The starting design was a 65-residue minibinder that laid two helices and a loop against a largely helical face of its target, a Nitrosomonas sp. protein containing the catalytic core domain of the N-acyl amino acid synthase FeeM.

Target sequence: MYTINHNKTIEIVNFLLERYCSLGYPVDIKETTKVLSLSKDDVLISGVCIDNATDGRIFPYTVMDNFLEELMCGESCCSVGRFVGNSKMTLKDIVFFWSYIHQFMLSEGITRLLSTATERHARHYSNLLNWEIYSAPIYIPEYRVRARLLKYDLKQF

Starting binder: MSDGVSKLQVKVIMYALELQAKYNISNKVFEEARDKVFNTPDEKLDKLAKKIEEKFKKLHEESLQ

The predicted pose of the binder on its target:
């Protein structure tokens, strides 16, 4: 039984911060950031951060900025990031949560989603969820990793 | 007893999401299709995907009248 929560409770924020901090990445969740969480059988198993470009910067680093002007032109954009899952999250759980996120973004009038991911995660998102890998690997100094910019177009007509 | 889904089930769900956007299908109708895909074995998925596409296209065409 799945429950999706839109409330930015301290428990959900701490869930995201703990996982991200355990990976050594700084986390910046803004007041305007939307946080969605997934619970399975009343247990919090996943969460994601969504930042709308109308609320300012969608990434906490600047190395992707050269791509963003082109990618946002004529589009309503959100970033989808901080996708965190516990070790028990199954492929079914991932696809369920993604299908909800997709429907939510459509209902909000969003036309394009953007994300960054390491090569391994970028390949998974591309093969599994049809995200397009848009950029070559780019070094992000703040995270000390190389990441690729990905996009997903929601509007087909 | 597994909660898992196959890679092919995922592909059909992703296709149904694209069809939802293309044909402006309600969340409820999509969610019913998604749940049916979760309960359909791989060997029947090609037929189910075609049924989903036909249904979404018909609903779209009816909405234009």
């Amino acid at each position: 039984m799945y429950t999706i929560n839109h409330n930015k409770t301290i428990e959900i924020v701490n869930f995201l911060l703990e996982r991200y901090c355990s990976l050594g990445y700084p986390v910046d969740i803004k007041e305007t950031t939307k946080v969605l969480s997934l619970s399975k059988d009343d247990v919090l198993i996943s969460g994601v951060c969504i930042d709308n470009a109308t609320d300012g910067r969608i990434f906490p680093y600047t190395v992707m900025d050269n791509f963003l002007e082109e990618l946002m032109c004529g589009e309503s954009c959100c970033s989808v990031g901080r996708f965190v899952g516990n070790s028990k999250m199954t492929l079914k759980d991932i696809v369920f949560f993604w299908s909800y996120i997709h429907q939510f973004m459509l209902s909000e009038g969003i036309t394009r989603l953007l994300s960054t991911a390491t090569e391994r995660h970028a390949r998974h998102y591309s093969n599994l969820l049809n995200w397009e890998i848009y950029s070559a690997p780019i070094y992000i100094p703040e995270y000390r990793v190389r990441a690729r910019l990905l996009k997903y177009d929601l509007k087909q007509f | 007893m597994s909660d898992g889904v196959s890679k092919l089930q995922v592909k059909v769900i992703m296709y149904a999401l694209e069809l939802q956007a293309k044909y402006n299908i309600s969340n409820k109708v999509f969610e019913e299709a998604r749940d049916k895909v979760f309960n359909t074995p791989d060997e029947k998925l090609d037929k189910l995907a075609k049924k989903i596409e036909e249904k979404f296209k018909k609903l779209h065409e009816e909405s234009l009248q």

All structures and all effects of substitutions were computed, and none was measured. Substitutions were always in the binder, and residues numbered above 65 belong to the target.

The binder's V5, in the loop, rested on L91 and K92. Along the first helix, V10, I13 and M14 covered a mostly hydrophobic patch of L91, V95, W98, L128, L129 and N130, and E18 hydrogen-bonded to N130. Further on, L17 met S99 and H102, A21 met L106, and K22 met F157. From the second helix, N27 engaged Q103, F30 lay over S99 and Q103, R34 reached F96 and S99, and F38 covered K92 and V95.

Round 1 tried V5I, at the loop valine touching L91 and K92. The substitution was predicted to improve binding, and the variant became the incumbent, the best design so far and the basis for further changes. Isoleucine kept both contacts and also reached V95, so its extra methyl group probably filled spare hydrophobic space. Elsewhere, binder Y23 settled against F157, and binder D3 came near the like-charged D93.

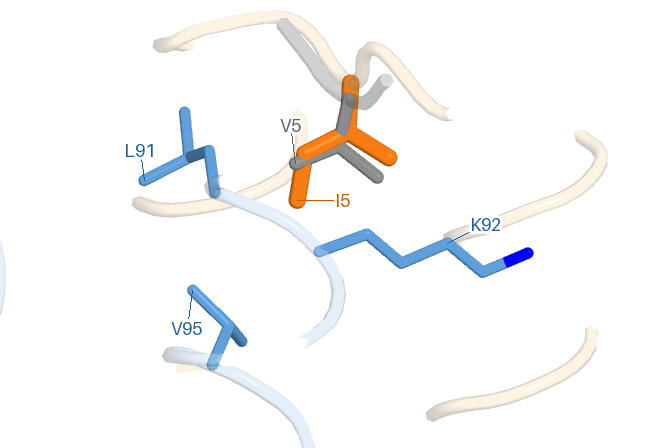
V5I beside target L91, K92 and V95, with the old side chain gray, the new one orange and target residues blue. Throughout, dashed lines are the polar contacts of just the one model drawn; the text counts only contacts that most of the models share.

Round 2 tried M14F, where methionine lay against W98 and L129. Relative to the incumbent, it was predicted to disfavor complex formation. Phenylalanine touched the same pair, but binder V10 lost L128, and binder Y23 and H60 lost F157. The rigid ring may have displaced its neighbors where a flexible chain had adapted to them.

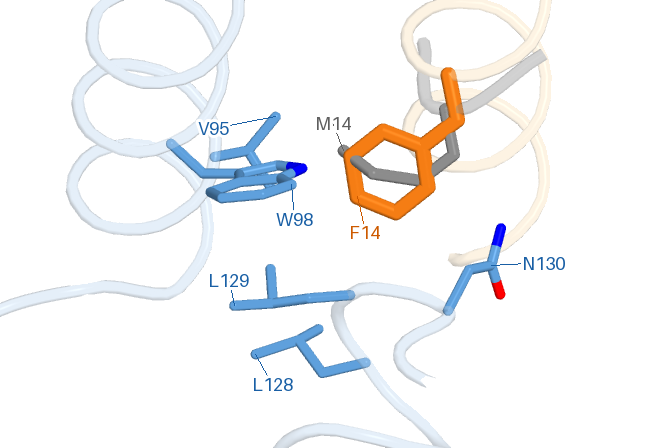
M14F with target V95, W98, L128, L129 and N130.

Round 3 introduced K22W. The lysine leaned on F157, and its backbone was hydrogen-bonded to that of K155. With tryptophan, the modelled complex seemed far more loosely bound. The binder could not be placed reliably, so there were no new contacts to interpret. Loss of the charged side chain was one possible cause.

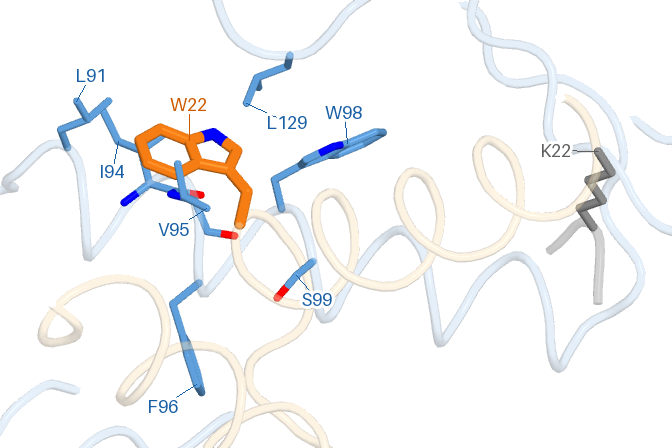
K22W laid onto the earlier pose, with target residues including V95, F96, W98 and L129.

In round 4, D3I replaced a loop aspartate that formed a salt bridge with target K40, touched T90 and sat near D93. The change was expected to impair binding. Isoleucine found no lasting partner, binder Q20 traded L106 for a hydrogen bond to Q103, and binder Y23 and H60 left F157. The salt bridge apparently outweighed any repulsion from D93.

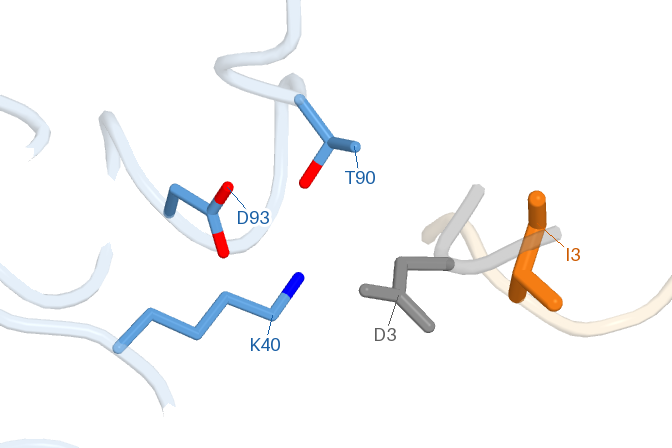
D3I with target K40, T90 and D93.

Round 5 tested K22P, at the lysine adjoining K155 and F157. Compared with the incumbent, it was computed to disfavor the complex strongly, and no dependable binding geometry emerged. Proline lacks the amide hydrogen that a helix uses, which may have compounded the loss of lysine.

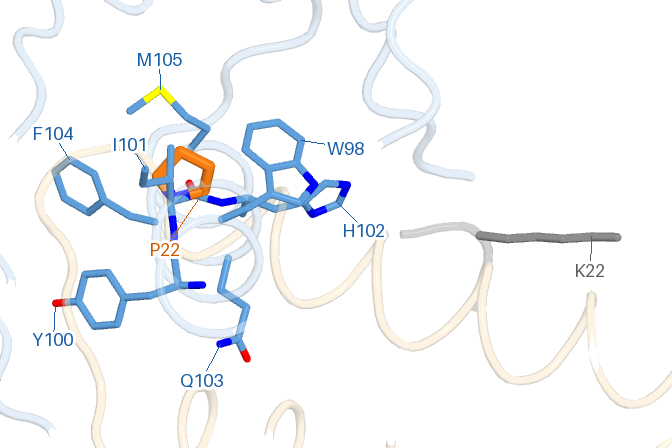
K22P laid onto the earlier pose, with target residues including W98, H102 and Q103.

Round 6 moved to the second helix with R34L, where arginine lay along F96 and hydrogen-bonded to S99. With leucine, the predicted complex was much looser, and the binder's position became uncertain. Arginine offered both a long surface for the aromatic ring and a polar tip for the hydroxyl, a combination that leucine presumably could not replace.

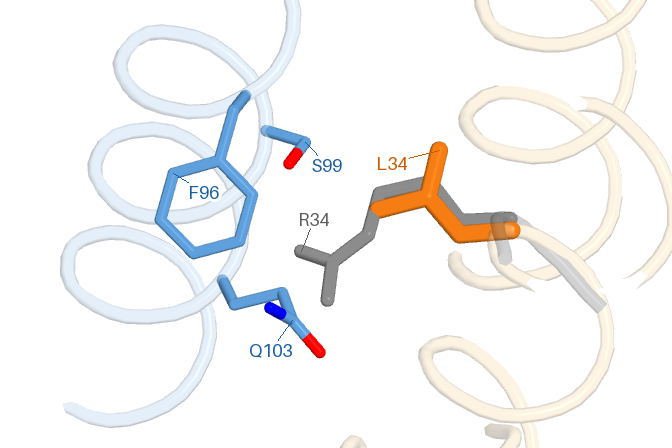
R34L laid onto the earlier pose, with target F96, S99 and Q103.

Round 7 tried F38H, at the ring covering K92 and V95. It was predicted to weaken binding. Histidine kept K92 but lost V95, as did binder I5, while contacts around Q103, L106 and F157 rearranged. A smaller, more polar ring seemed a poor cover for the hydrophobic valine.

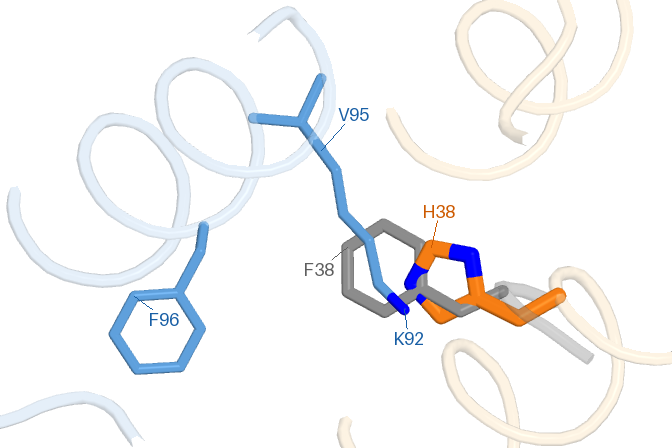
F38H with target K92, V95 and F96.

In round 8, K22L put leucine in place of the lysine beside K155 and F157. Against the incumbent, modelled complex formation was strongly disfavored, with no trustworthy arrangement of the chains. Since leucine suits helices, helix breaking alone was unlikely to explain this position's sensitivity.

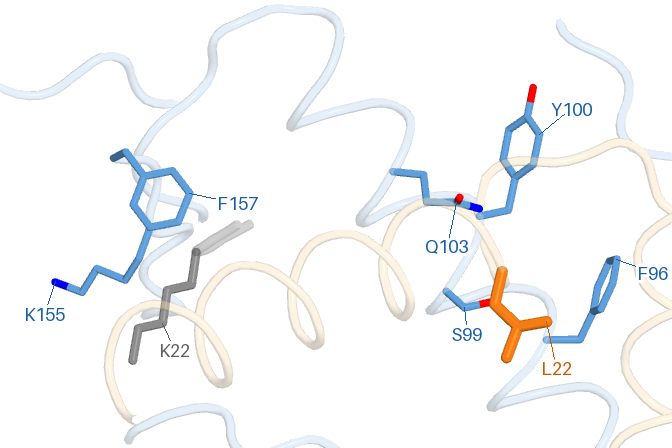
K22L laid onto the earlier pose, with target residues including Q103, K155 and F157.

Round 9 tested Y23N, at a first-helix tyrosine that touched F157. With asparagine, the computed complex seemed about as tightly bound, and the incumbent was retained. The new residue made no persistent target contact, and binder K22 and H60 also parted from F157, while binder D3 moved away from D93. Packing against F157 therefore appeared to contribute little, unless relief of that repulsion offset its loss.

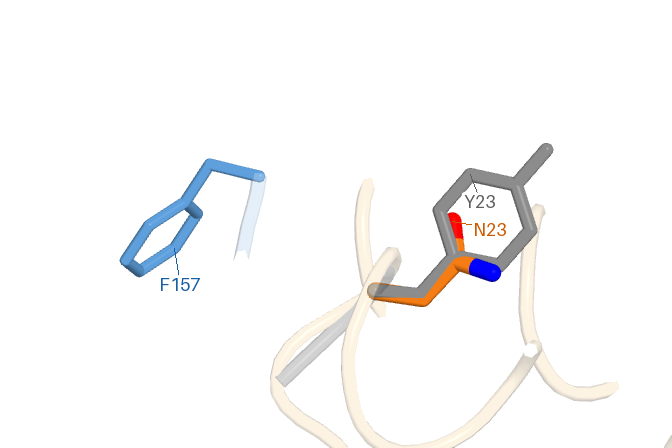
Y23N with target F157.

Round 10 tried K22M, exchanging the lysine at K155 and F157 for a similarly unbranched chain. It was worth noting because it severely impaired predicted binding, again leaving the binder without a reliable placement. All four replacements had removed a positive charge, suggesting that the charge mattered. No salt bridge to the target had been seen, however, so the contacts did not explain the effect.

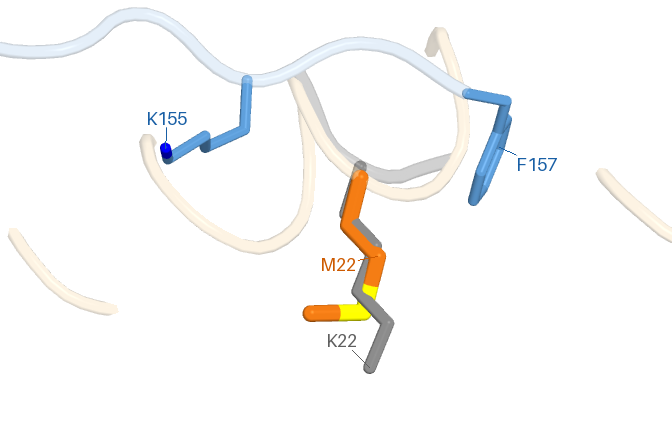
K22M laid onto the earlier pose, with target K155 and F157.

Round 11 introduced E31Q, at a second-helix glutamate that only grazed Q103. Relative to the incumbent, it was predicted to disfavor association strongly. Yet glutamine gained a hydrogen bond to Q103, and the only contact lost was the seemingly dispensable one between binder Y23 and F157. These changes did not account for so large a decline.

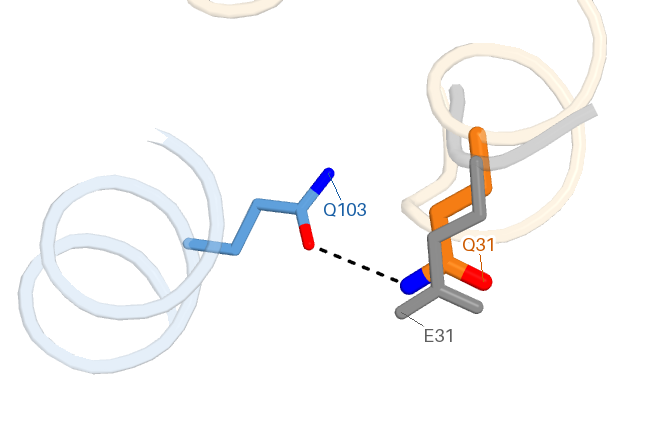
E31Q with target Q103.

Round 12 tried E31N, at the same glutamate on the edge of Q103. With asparagine, the modelled complex seemed more tightly bound, and V5I+E31N became the incumbent. Asparagine hydrogen-bonded to Q103, and binder M14 gained V95, although binder F30 lost Q103 and binder Y23 and H60 lost F157. Glutamine had also removed the charge and formed this bond, so neither feature sufficed. The shorter amide perhaps reached its partner while letting the helices seat better.

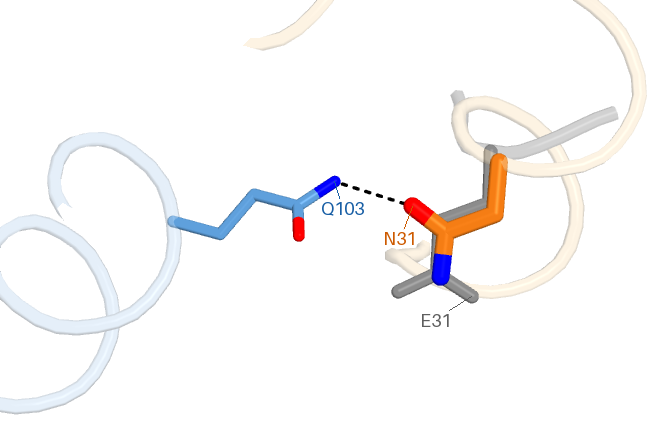
E31N with target Q103.

In round 13, F38L replaced the phenylalanine over K92 and V95. The substitution was computed to impair binding. Leucine merely brushed K92 and missed V95, and binder R34 lost its hydrogen bond to S99, though binder D3 gained bonds to T90 and the K92 backbone. Together with the histidine result, this suggested that the site needed phenylalanine's reach, with hydrophobicity alone insufficient.

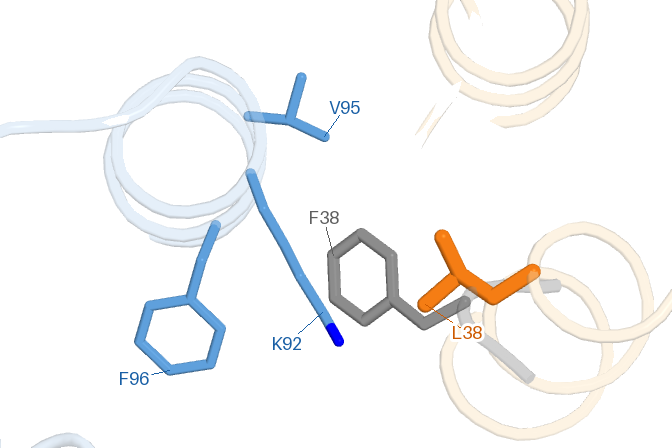
F38L with target K92, V95 and F96.

Round 14 tested M14F in the new incumbent, where methionine touched V95, W98 and L129. Against that design, it was predicted to disfavor the complex heavily. The ring kept L129 and picked up N130 but gave up V95 and W98, while binder F30 regained Q103. Phenylalanine seemed unable to follow the contour that methionine fitted.

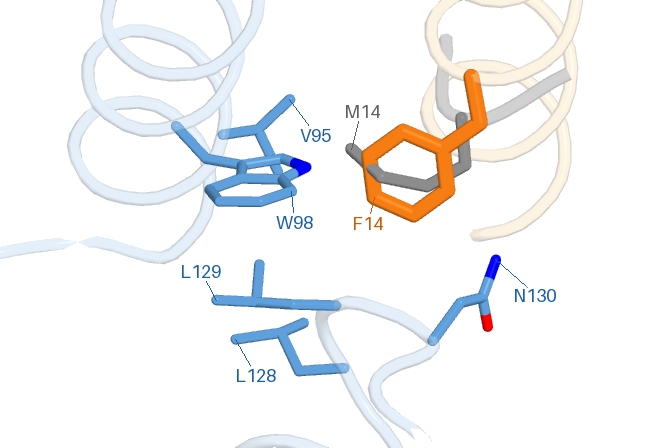
M14F with target V95, W98, L128, L129 and N130.

Round 15 tried R34H, at the arginine spanning F96 and S99. With histidine, the computed complex appeared far more loosely bound, and its geometry was unresolved. Histidine can form hydrogen bonds, but like leucine it is shorter than arginine and usually uncharged, so length, charge or both probably mattered.

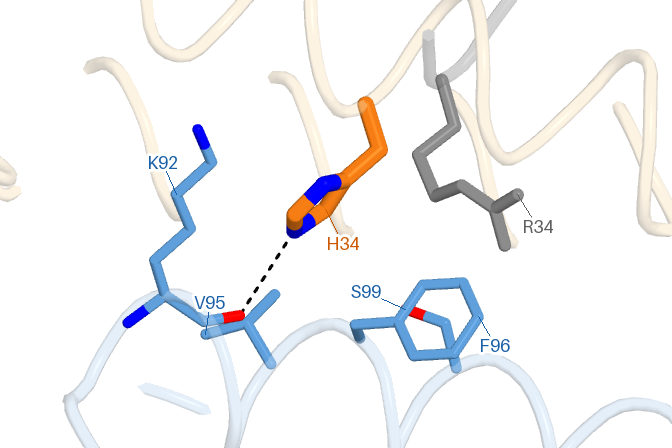
R34H with target K92, V95, F96 and S99.

Round 16 introduced G4D, at a loop glycine with no consistent target contact. It was predicted to strengthen binding and was carried forward. Aspartate nestled against T90 and L91 and hydrogen-bonded to the backbone of L91 and K92. Those two residues began a target helix, where exposed amide groups welcome a carboxylate, so the aspartate probably capped the helix from across the interface.

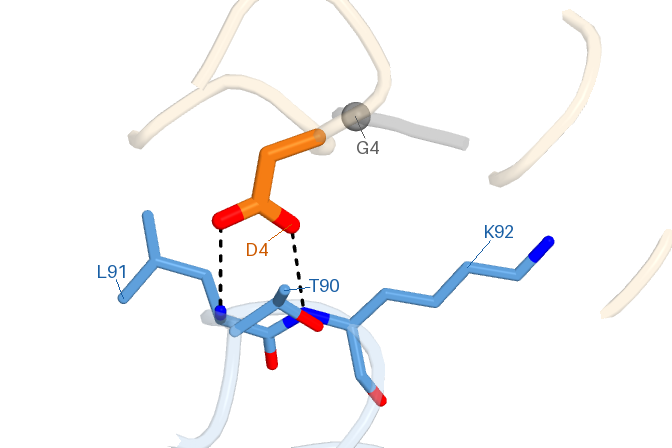
G4D with target T90, L91 and K92.

Round 17 tested F30D, at the second-helix phenylalanine resting on S99. Relative to the incumbent, it was expected to disfavor complex formation greatly, and no credible binding mode was found. A short, charged group in place of the ring likely removed packing and was costly to shield from water.

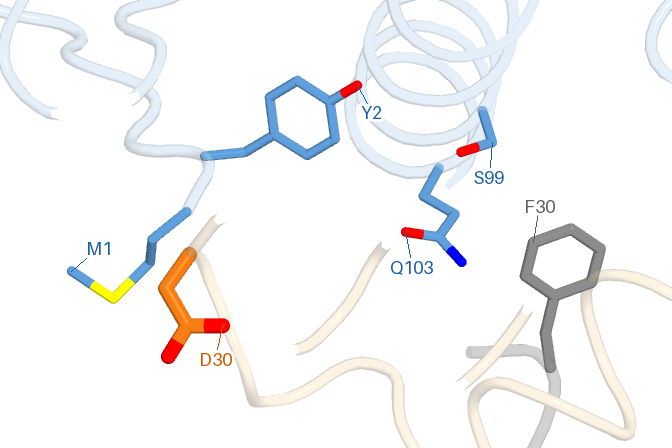
F30D laid onto the earlier pose, with target M1, Y2, S99 and Q103.

The best design overall was G4D+V5I+E31N, which had a confidently modelled interface and was predicted to bind far better than the starting design.

Final binder: MSDDISKLQVKVIMYALELQAKYNISNKVFNEARDKVFNTPDEKLDKLAKKIEEKFKKLHEESLQ

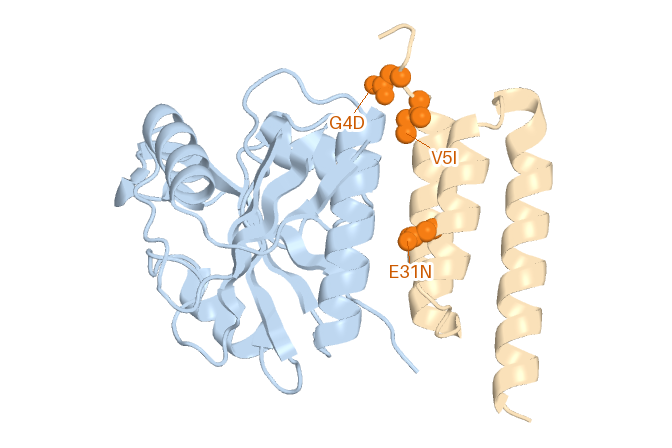
The whole final complex, with the target pale blue, the binder pale orange and the side chains that differ from the start as orange spheres.

The predictions favored a binder that covered the target's hydrophobic patch around L91, V95, W98 and L129 with closely fitted side chains. On the binder, that meant isoleucine at position 5, flexible methionine at 14 and phenylalanine at 38, alongside the untested V10, I13 and L17. They also favored precisely placed polar groups: aspartate at 3 for target K40, aspartate at 4 for the exposed backbone of L91 and K92, asparagine at 31 for Q103, and arginine at 34 for F96 and S99. Binder K22 and F30 were best retained, whereas position 23 tolerated the loss of its ring.

The predictions disfavored phenylalanine at binder position 14, smaller residues at 34 or 38, uncharged replacements at 3 or 22, aspartate at 30 and glutamine at 31. That last case showed that a new hydrogen bond was no guarantee of better predicted binding, since two amides differing by a single methylene group reached the same partner with opposite results.